# Fitting an antibody to an NlpC/P60 domain-containing protein

How do you grip a surface where acidic, basic and oily side chains sit close together? Charges need partners to repay the cost of shedding water, while oily groups need cover. That was the problem this site on an NlpC/P60 domain-containing protein posed for an antibody Fv.

The target: MLRKTIILLLFFAITACGPGKKRRTYSKTRTVTVEGSNTDTSPKPKSKKEGRKNAKANRIISTALTYSGTRYKYGGTTKKGMDCSGLVYVSLKENDIMFPRTSYQMALEGEKIQIARVEKGDLLFFKTSKTGKRINHVGLVVDVKGNDIKFIHATTSRGVLVSSLREGYWNSAFVKAMRIL

The starting design: VH: DVQLQESGPSLVKPSQTLSLTCSVTGDSSIPGASSWIRKFPGNRLEYMGYVADDDDKHYNPSLKSRISITRDTSKNQYYLDLNSVTTEDTATYYCANGRLGYWGQGTLVTVSA VL: DIVLTQSPATLSVTPGNSVSLSCRASQSIDEYLHWYQQKSHESPRLLIKYASTRLSGIPSRFRGRGRGTRFRLSINSVETEDFGMYFCQQGLTGNYTFGGGTKLEIK

Folding the sequences together gives this model.
């Protein structure tokens, strides 16, 4: 039986990162149990290609985390202020990966990933405006523990922080996940 | 890998609607968007527009009044409709993913009486 | 619209020699320029994205560089399979535009 319980909460924002405050519980039938989330599920490195991919994702995540607490600033890409796509843009650029500057163009990159298969380094895209048609918010997945997906993003109210996709607001606003690495 | 294949008529009369289908096949990936591009005689390429998997759309302003790009997710298909064609719409039509990383083989469409 | 001007229109080369293809943008597009190859009876193939990033499987003899309004695609030691059309494309705006192309042909 196919079940679709994705709840999208859309806030319109003039910036790529909508002002969002309301928490929402993410309702999903896709349940993923992940043991040993800080390490590979295998004690040995996977293929050489998989090992390089994991290391790259970890470097990008590490870069993004150095911006934790940075205040929100439309168009910003520095510790003096940044927006949601600015955080992702600079985290990739500092790791030698060029990427589009706006959330909706970022969403055209890579391949769509089902929520149950989301991994560290994937991007999460959101529509925080009820009346807007376009993706306007993005976050970088930093951790996956079971079905709890955590992502770093820049918010207008709290700056750069880690949130959970289980939060009702972000769960409802969620549109899709994309893999770019 | 993702594969794209164009299908539709090879000959269309002036004033009619050109309708093409892009079929997407492959093991794993759903592209974030699907695009249409055409190549005129003389090797000029023109980007026509895209539809994204969340129904975000863009049309080239030069075609905006005549073009429609749509999708059917259940069939993994994307569609191009170009209204009121003239002989100047004779071209090879390609579908591609949203960032133009992979392309179909192309289909030549001739607009002639 | 952002106009891309490619030069030369045709470049004749003996295999083994090196070439450089030019693409100029009518306004700054930062690094949002991409290069395509199209051989006879084939679809365009993306070679280089974001001015300088080769796609997987593209030989290292292909090198892209540039920023702003001036971009180049270099091919060191051209091989017989390299002959065909080369197009640049800007991806800064959602209304993508292409250059007029450079034909690389055997001398």
């Amino acid at each position: 039986m196919l079940r679709k319980t994705i709840i999208l909460l859309l806030f319109f924002a003039i910036t790529a990162c909508g002002p969002g405050k309301k928490r929402r519980t993410y309702s999903k039938t896709r349940t993923v149990t992940v043991e040993g989330s800080n390490t590979d599920t295998s004690p040995k490195p996977k293929s050489k290609k998989e090992g390089r991919k994991n290391a790259k994702a970890n470097r990008i995540i590490s870069t993004a985390l150095t911006y934790s607490g940075t205040r929100y600033k439309y168009g910003g890409t520095t510790k003096k202020g940044m927006d949601c796509s600015g955080l992702v843009y600079v985290s990739l650029k500092e790791n030698d990966i060029m990427f589009p500057r706006t959330s909706y163009q970022m969403a055209l990159e890579g391949e769509k990933i089902q929520i149950a298969r989301v991994e560290k380094g994937d991007l999460l895209f959101f529509k925080t405006s009820k009346t807007g048609k376009r993706i306007n918010h993005v976050g970088l997945v930093v951790d996956v523990k079971g079905n709890d997906i955590k992502f770093i993003h820049a918010t207008t109210s709290r700056g750069v922080l880690v949130s959970s996709l289980r939060e009702g607001y972000w769960n409802s606003a969620f549109v899709k996940a994309m893999r770019i690495l | 890998d993702v594969q794209l294949q164009e299908s539709g008529p090879s000959l269309v009369k002036p004033s009619q609607t050109l309708s093409l289908t892009c079929s997407v096949t492959g093991d794993s990936s759903i592209p974030g968007a699907s695009s249409w591009i055409r190549k005129f005689p003389g090797n000029r390429l023109e980007y026509m527009g895209y539809v994204a998997d969340d129904d975000d759309k863009h049309y080239n302003p030069s075609l905006k009044s005549r073009i429609s790009i749509t999708r059917d997710t259940s069939k993994n298909q994307y569609y191009l409709d170009l209204n009121s064609v003239t002989t100047e719409d004779t071209a090879t039509y390609y579908c591609a993913n949203g960032r133009l990383g992979y392309w179909g083989q192309g289909t030549l469409v001739t607009v002639s009486a | 619209d952002i106009v891309l001007t490619q030069s030369p229109a045709t470049l004749s080369v003996t295999p083994g020699n090196s070439v450089s293809l030019s693409c100029r943008a009518s306004q700054s597009i930062d690094e949002y320029l991409h290069w395509y190859q199209q051989k006879s009876h084939e679809s365009p193939r993306l070679l280089i994205k974001y001015a300088s990033t080769r796609l997987s499987g593209i030989p290292s003899r292909f090198r892209g560089r540039g920023r702003g309004t001036r971009f180049r695609l270099s091919i060191n030691s051209v091989e017989t399979e390299d002959f065909g059309m080369y197009f640049c494309q800007q991806g800064l705006t959602g209304n993508y535009t292409f250059g007029g192309g450079t034909k690389l042909e055997i001398k």

Every structure here was predicted, and every verdict on binding was computed from those structures rather than measured. Numbering runs sequentially along each chain. Antibody residues carry VH or VL, and the rest belong to the target.

## 1. VH Ile30Lys and VH Arg99Ser

This variant's affinity was estimated to be higher than that of the starting design. VH Arg99 had lain against Leu108 and formed a salt bridge with Glu109. Serine instead hydrogen-bonded to Glu109 and made a backbone hydrogen bond with Leu108, so perhaps a small polar residue let the loop sit closer. VH Lys30 kept its predecessor's backbone bond to Lys112, while Lys176 switched partners from VH Asp53 to VH Asp54. Both swaps were carried forward.

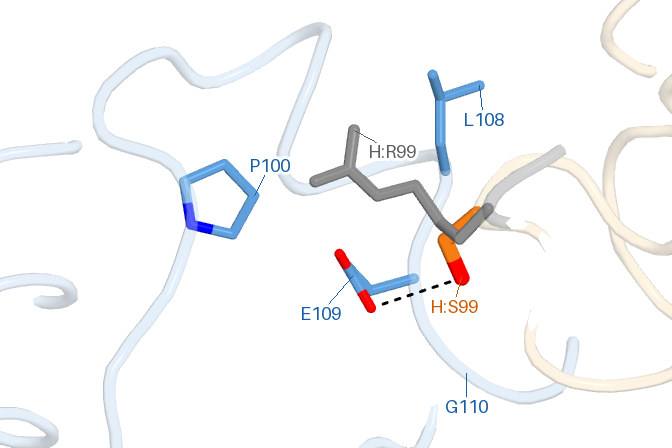
VH Arg99Ser near Leu108 and Glu109, with the old side chain gray, the new one orange and target residues blue. In every panel, a dashed line is a polar contact in that particular model; a bond that most other predictions lack is treated as absent in the text.

## 2. VH Ala52Thr and VH Asp54His

Here's what this pair did in the prediction: it lowered affinity. VH Asp54 had formed salt bridges with Lys127 and Lys176. Histidine still rested against Ile135, Val175 and Lys176 but, being mostly neutral, replaced neither bridge. VH Thr52 only brushed Leu108, so the missing charge seemed the likelier cause. Neither swap was kept.

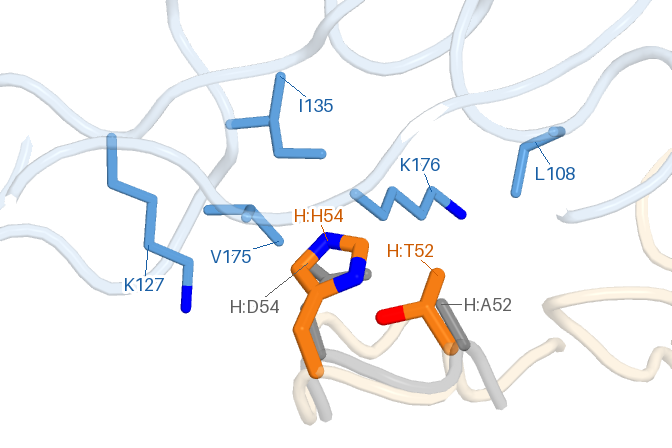
VH Asp54His and VH Ala52Thr with Leu108, Lys127, Val175 and Lys176.

## 3. VH Ser99Gly and VL Gly91Ala

These swaps were thought to leave the antibody less able to bind. Glycine has no hydroxyl to offer Glu109, and the backbone bond to Leu108 disappeared too as the antibody shifted on the target. VL Ala91 skimmed Gln105 much as glycine had. Losing the serine's hold was a plausible explanation, and the pair was dropped.

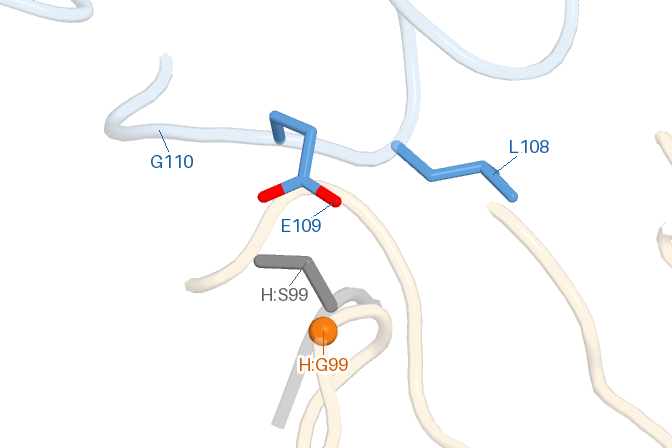
VH Ser99Gly beside Leu108, Glu109 and Gly110.

## 4. VH Ala33Thr, VH Ala52Ser, VL Tyr32Met and VL Tyr50Asp

By the calculation, this set probably lowered affinity sharply. No reliable pose emerged, so we can only ask what was removed. Both VL tyrosines had covered Met98, with VL Tyr32 hydrogen-bonding to the Phe99 backbone and VL Tyr50 to Glu109. Their rings were now gone, and aspartate might have repelled Glu109. The VH alanines had been marginal contacts. All four swaps were discarded.

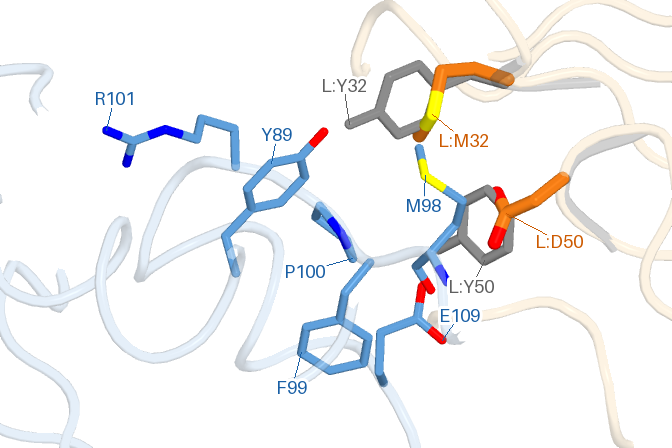
VL Tyr32Met and VL Tyr50Asp laid onto the earlier design's pose, near Met98, Phe99 and Glu109.

## 5. VH Tyr50Phe and VL Tyr50Leu

This variant's affinity was estimated to be far below that of the best design so far. Again, the complex could not be placed with confidence. Phenylalanine retained the VH ring that had rested on Leu108, whereas leucine removed both the VL ring over Met98 and Phe99 and the hydroxyl serving Glu109. Suspicion fell on the VL swap, without proof, and both tyrosines stayed.

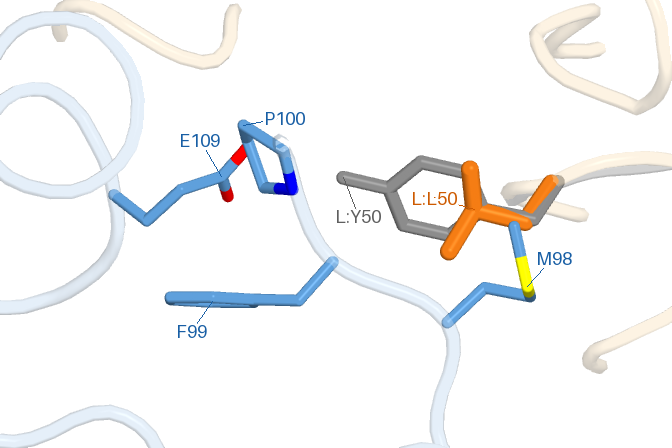
VL Tyr50Leu laid onto the earlier design's pose, near Met98, Phe99 and Glu109.

## 6. VH Asp56Ile and VL Tyr32Phe

The predicted effect here was a large drop in affinity, with no trustworthy pose to inspect. VH Asp56 had formed a salt bridge with Arg134, which isoleucine cannot do. VL Phe32 kept a ring but lacked the hydroxyl for the Phe99 backbone. Leaving an arginine beside an oily group could have been costly, though this trial could not separate the causes. The pair was set aside.

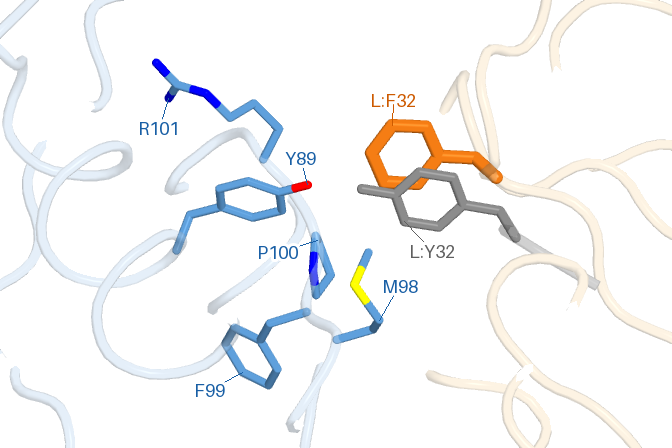
VL Tyr32Phe with Met98, Phe99 and Pro100.

## 7. VH Ala52Thr and VL Gly94Glu

This pair was expected to leave the antibody better able to bind. VL Gly94 had hardly reached Gln105, but glutamate extended to Arg134 and formed a salt bridge. VH Tyr50 gained a hydrogen bond to that same arginine, and the VL Leu92 backbone gained one to Gln105. Arginine's broad charged tip can serve several partners, which probably explained the gain. VH Thr52 remained peripheral, and its presence here pointed further toward the histidine in trial 2. Both swaps were kept.

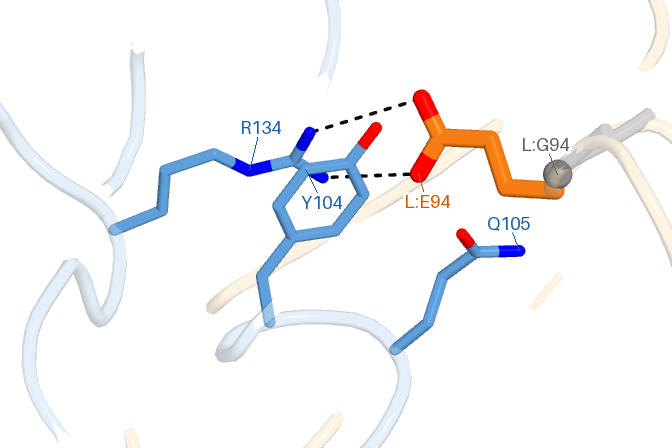
VL Gly94Glu with Gln105 and Arg134, the old binder laid onto the new pose.

## 8. VH Ser29Lys and VH Tyr50Trp

According to the prediction, these swaps probably weakened binding. VH Ser29 had hydrogen-bonded to Glu111, while lysine found no lasting partner despite its complementary charge. VH Trp50 kept contact with Leu108 and added Tyr104, but lost the bond to Arg134. Extra ring surface apparently did not cover the losses, and neither swap survived.

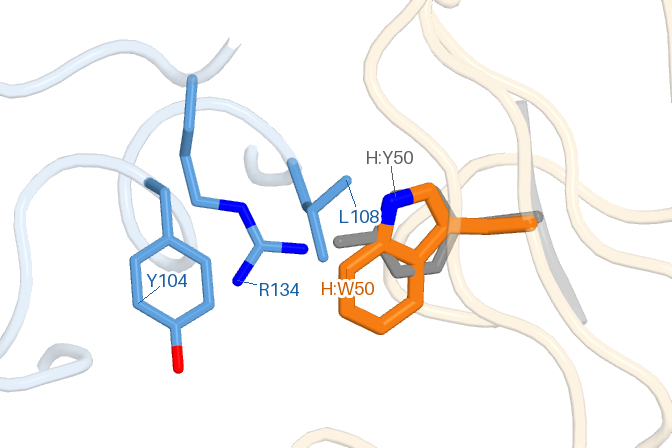
VH Tyr50Trp with Tyr104, Leu108 and Arg134.

## 9. VH Ser99Asp and VL Gln27Val

Affinity for this variant was estimated to be lower than for the best design so far. VH Asp99 bonded to the backbones of Leu108 and Gly110, yet it put a negative charge beside Glu109, where serine had offered a hydrogen bond. Repulsion likely outweighed the new bonds. VL position 27 stayed clear of the target, and the pair was dropped.

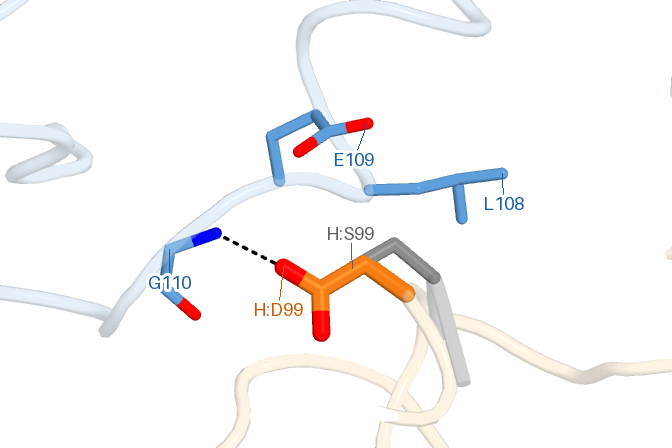
VH Ser99Asp beside Leu108, Glu109 and Gly110.

## 10. VH Ser28Phe and VL Tyr96Phe

And what did these do? They left predicted affinity about the same. VH position 28 only grazed Arg117, and VL position 96 stayed in faint contact with Leu108. The backbone bond to Gln105 passed from VL Leu92 to VL Gly91. These fringe positions seemed tolerant, and the design stayed as it was.

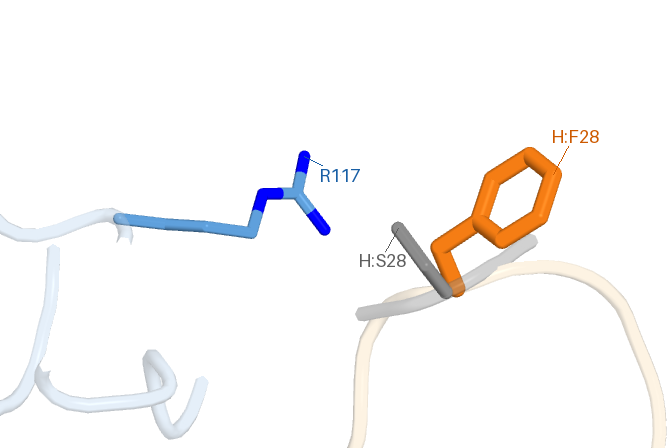
VH Ser28Phe near Arg117.

## 11. VH Gly32Trp, VH Tyr50Ile, VL Tyr32Phe and VL Leu92Tyr

This variant was thought to be less able to bind. VH Trp32 added packing against Leu108 and Met178, but the pose moved. VH Ile50 could not bond to Arg134, VL Phe32 loosened from the loop around Phe99, and VL Tyr92 lost the backbone bond to Gln105. The bond from VH Lys30 to Lys112 also broke. Added bulk may have displaced these contacts, and none of the swaps was retained.

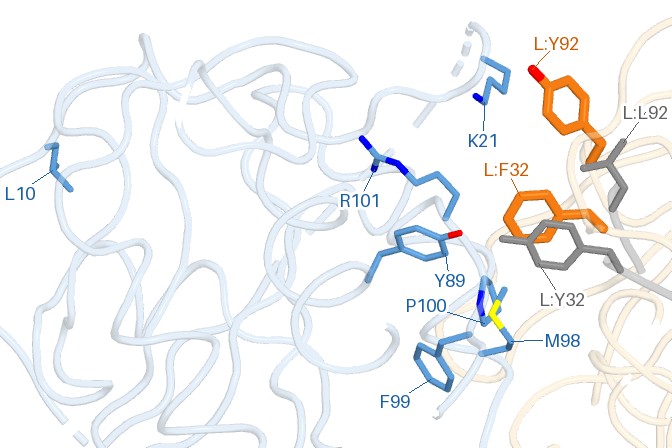
VL Tyr32Phe and VL Leu92Tyr, with Met98, Phe99 and Pro100 among the target residues drawn.

## 12. VL Ser28Ala and VL Lys49Arg

As modelled, this pair probably did little to affinity. VL Arg49 preserved the lysine's salt bridge with Glu109, suggesting that either positive side chain would serve. VL position 28 made no lasting contact. The VL Leu92 bond to Gln105 vanished without evident cost. Neither swap was adopted.

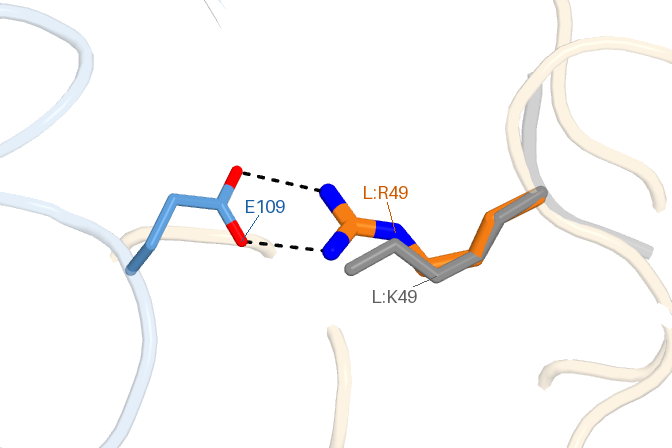
VL Lys49Arg beside Glu109.

## 13. VL Tyr32Ile and VL Glu94Gln

This variant's estimated affinity fell far short of the best design so far. VL Ile32 lost the tyrosine's hold on Met98, Phe99 and Pro100. Neutral VL Gln94 gave up the Arg134 salt bridge and settled against Tyr104. The hydrogen bonds from VH Tyr50 to Arg134 and VL Tyr50 to Glu109 went too. Two anchors seemed to have failed together, and both swaps were discarded.

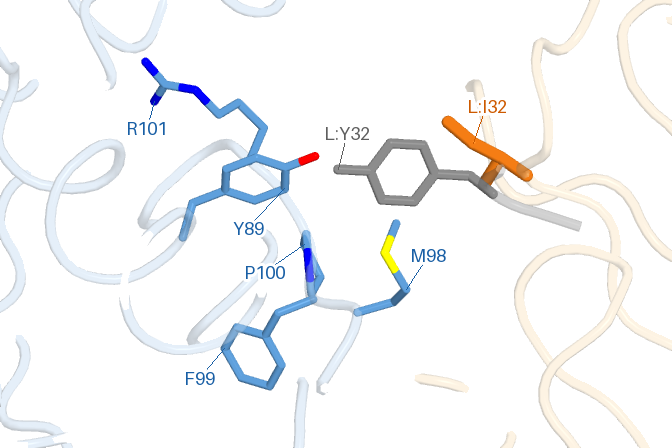
VL Tyr32Ile with Met98, Phe99 and Pro100.

## 14. VH Ser29Glu, VH Pro31Ile, VH Ser34Val and VL Leu55Met

Here is what this set did: it raised predicted affinity. VH Glu29 gave up serine's bond to Glu111, VH Ile31 only brushed Lys112, and the other two stayed off the target. So look at their neighbors. VH Lys30 now formed a salt bridge with Glu111, and VH Asp53 regained one with Lys176. Replacing a rigid proline may have let the loop settle differently, but no swap could be credited alone. All four were carried forward.

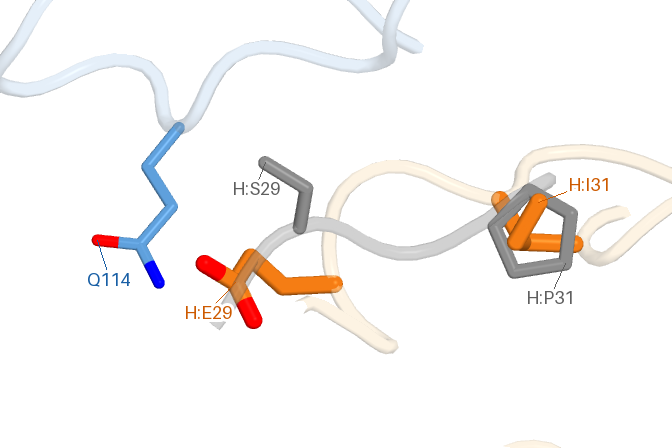
VH Ser29Glu and VH Pro31Ile near Gln114, the old binder laid onto the new pose.

## 15. VL Tyr32Phe and VL Gly91Ser

This pair was expected to leave the antibody about as able to bind as before. VL Phe32 lost the hydrogen bond to Phe99 but still lay against Met98, Phe99 and Pro100. VL Ser91 took over the backbone bond to Gln105 from VL Leu92. Here, at least, the ring seemed to matter more than its hydroxyl, which cast more suspicion on VH Asp56Ile in trial 6. The pair was not kept.

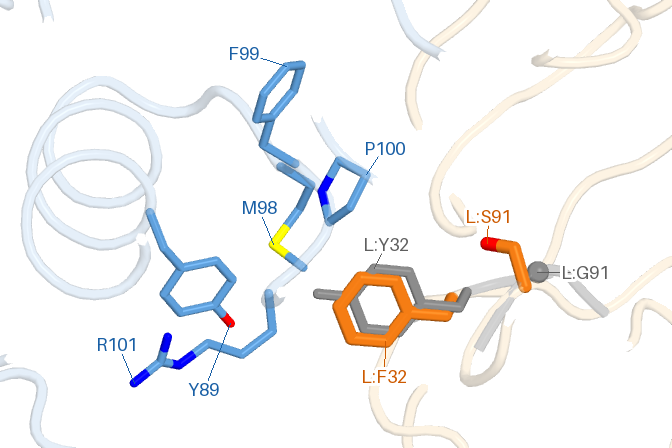
VL Tyr32Phe and VL Gly91Ser, with Met98, Phe99 and Pro100 drawn.

## What this target wants from a binder

The best design came from trial 14, with a confidently modelled interface and predicted binding far better than at the start.

Its sequence: VH: DVQLQESGPSLVKPSQTLSLTCSVTGDSEKIGAVSWIRKFPGNRLEYMGYVTDDDDKHYNPSLKSRISITRDTSKNQYYLDLNSVTTEDTATYYCANGSLGYWGQGTLVTVSA VL: DIVLTQSPATLSVTPGNSVSLSCRASQSIDEYLHWYQQKSHESPRLLIKYASTRMSGIPSRFRGRGRGTRFRLSINSVETEDFGMYFCQQGLTENYTFGGGTKLEIK

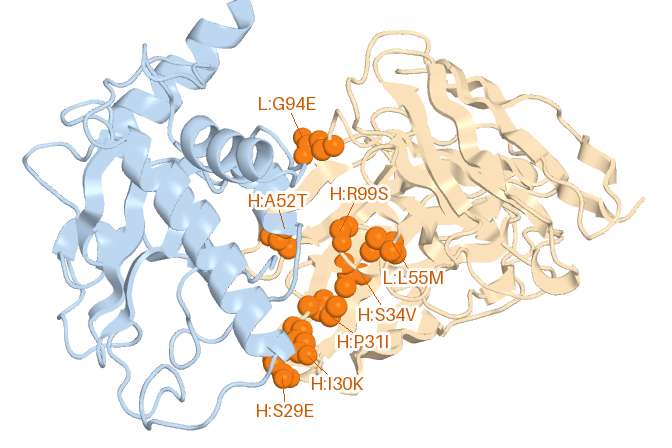
The whole final complex, with the target pale blue, the binder pale orange and side chains changed from the start as orange spheres.

Swaps always came in groups, so these lessons remain inferences. The predictions favored acids facing the target's basic residues: VH Asp53 and VH Asp54 toward Lys112, Lys127 and Lys176, and VH Asp56 and VL Glu94 toward Arg134. Opposite its acids, they favored VH Lys30 at Glu111 and, at Glu109, a positive VL residue 49 with a small hydrogen-bonding serine at VH 99.

They also favored an aromatic ring at VL 32 over Met98 to Pro100, VL Tyr50 linking Met98 with Glu109, and VH Tyr50 linking Leu108 with Arg134. They disfavored neutralizing the paired acids, placing an acid beside Glu109, and trading those rings for nonaromatic side chains. Extra bulk did not appear to make up for lost polar partners.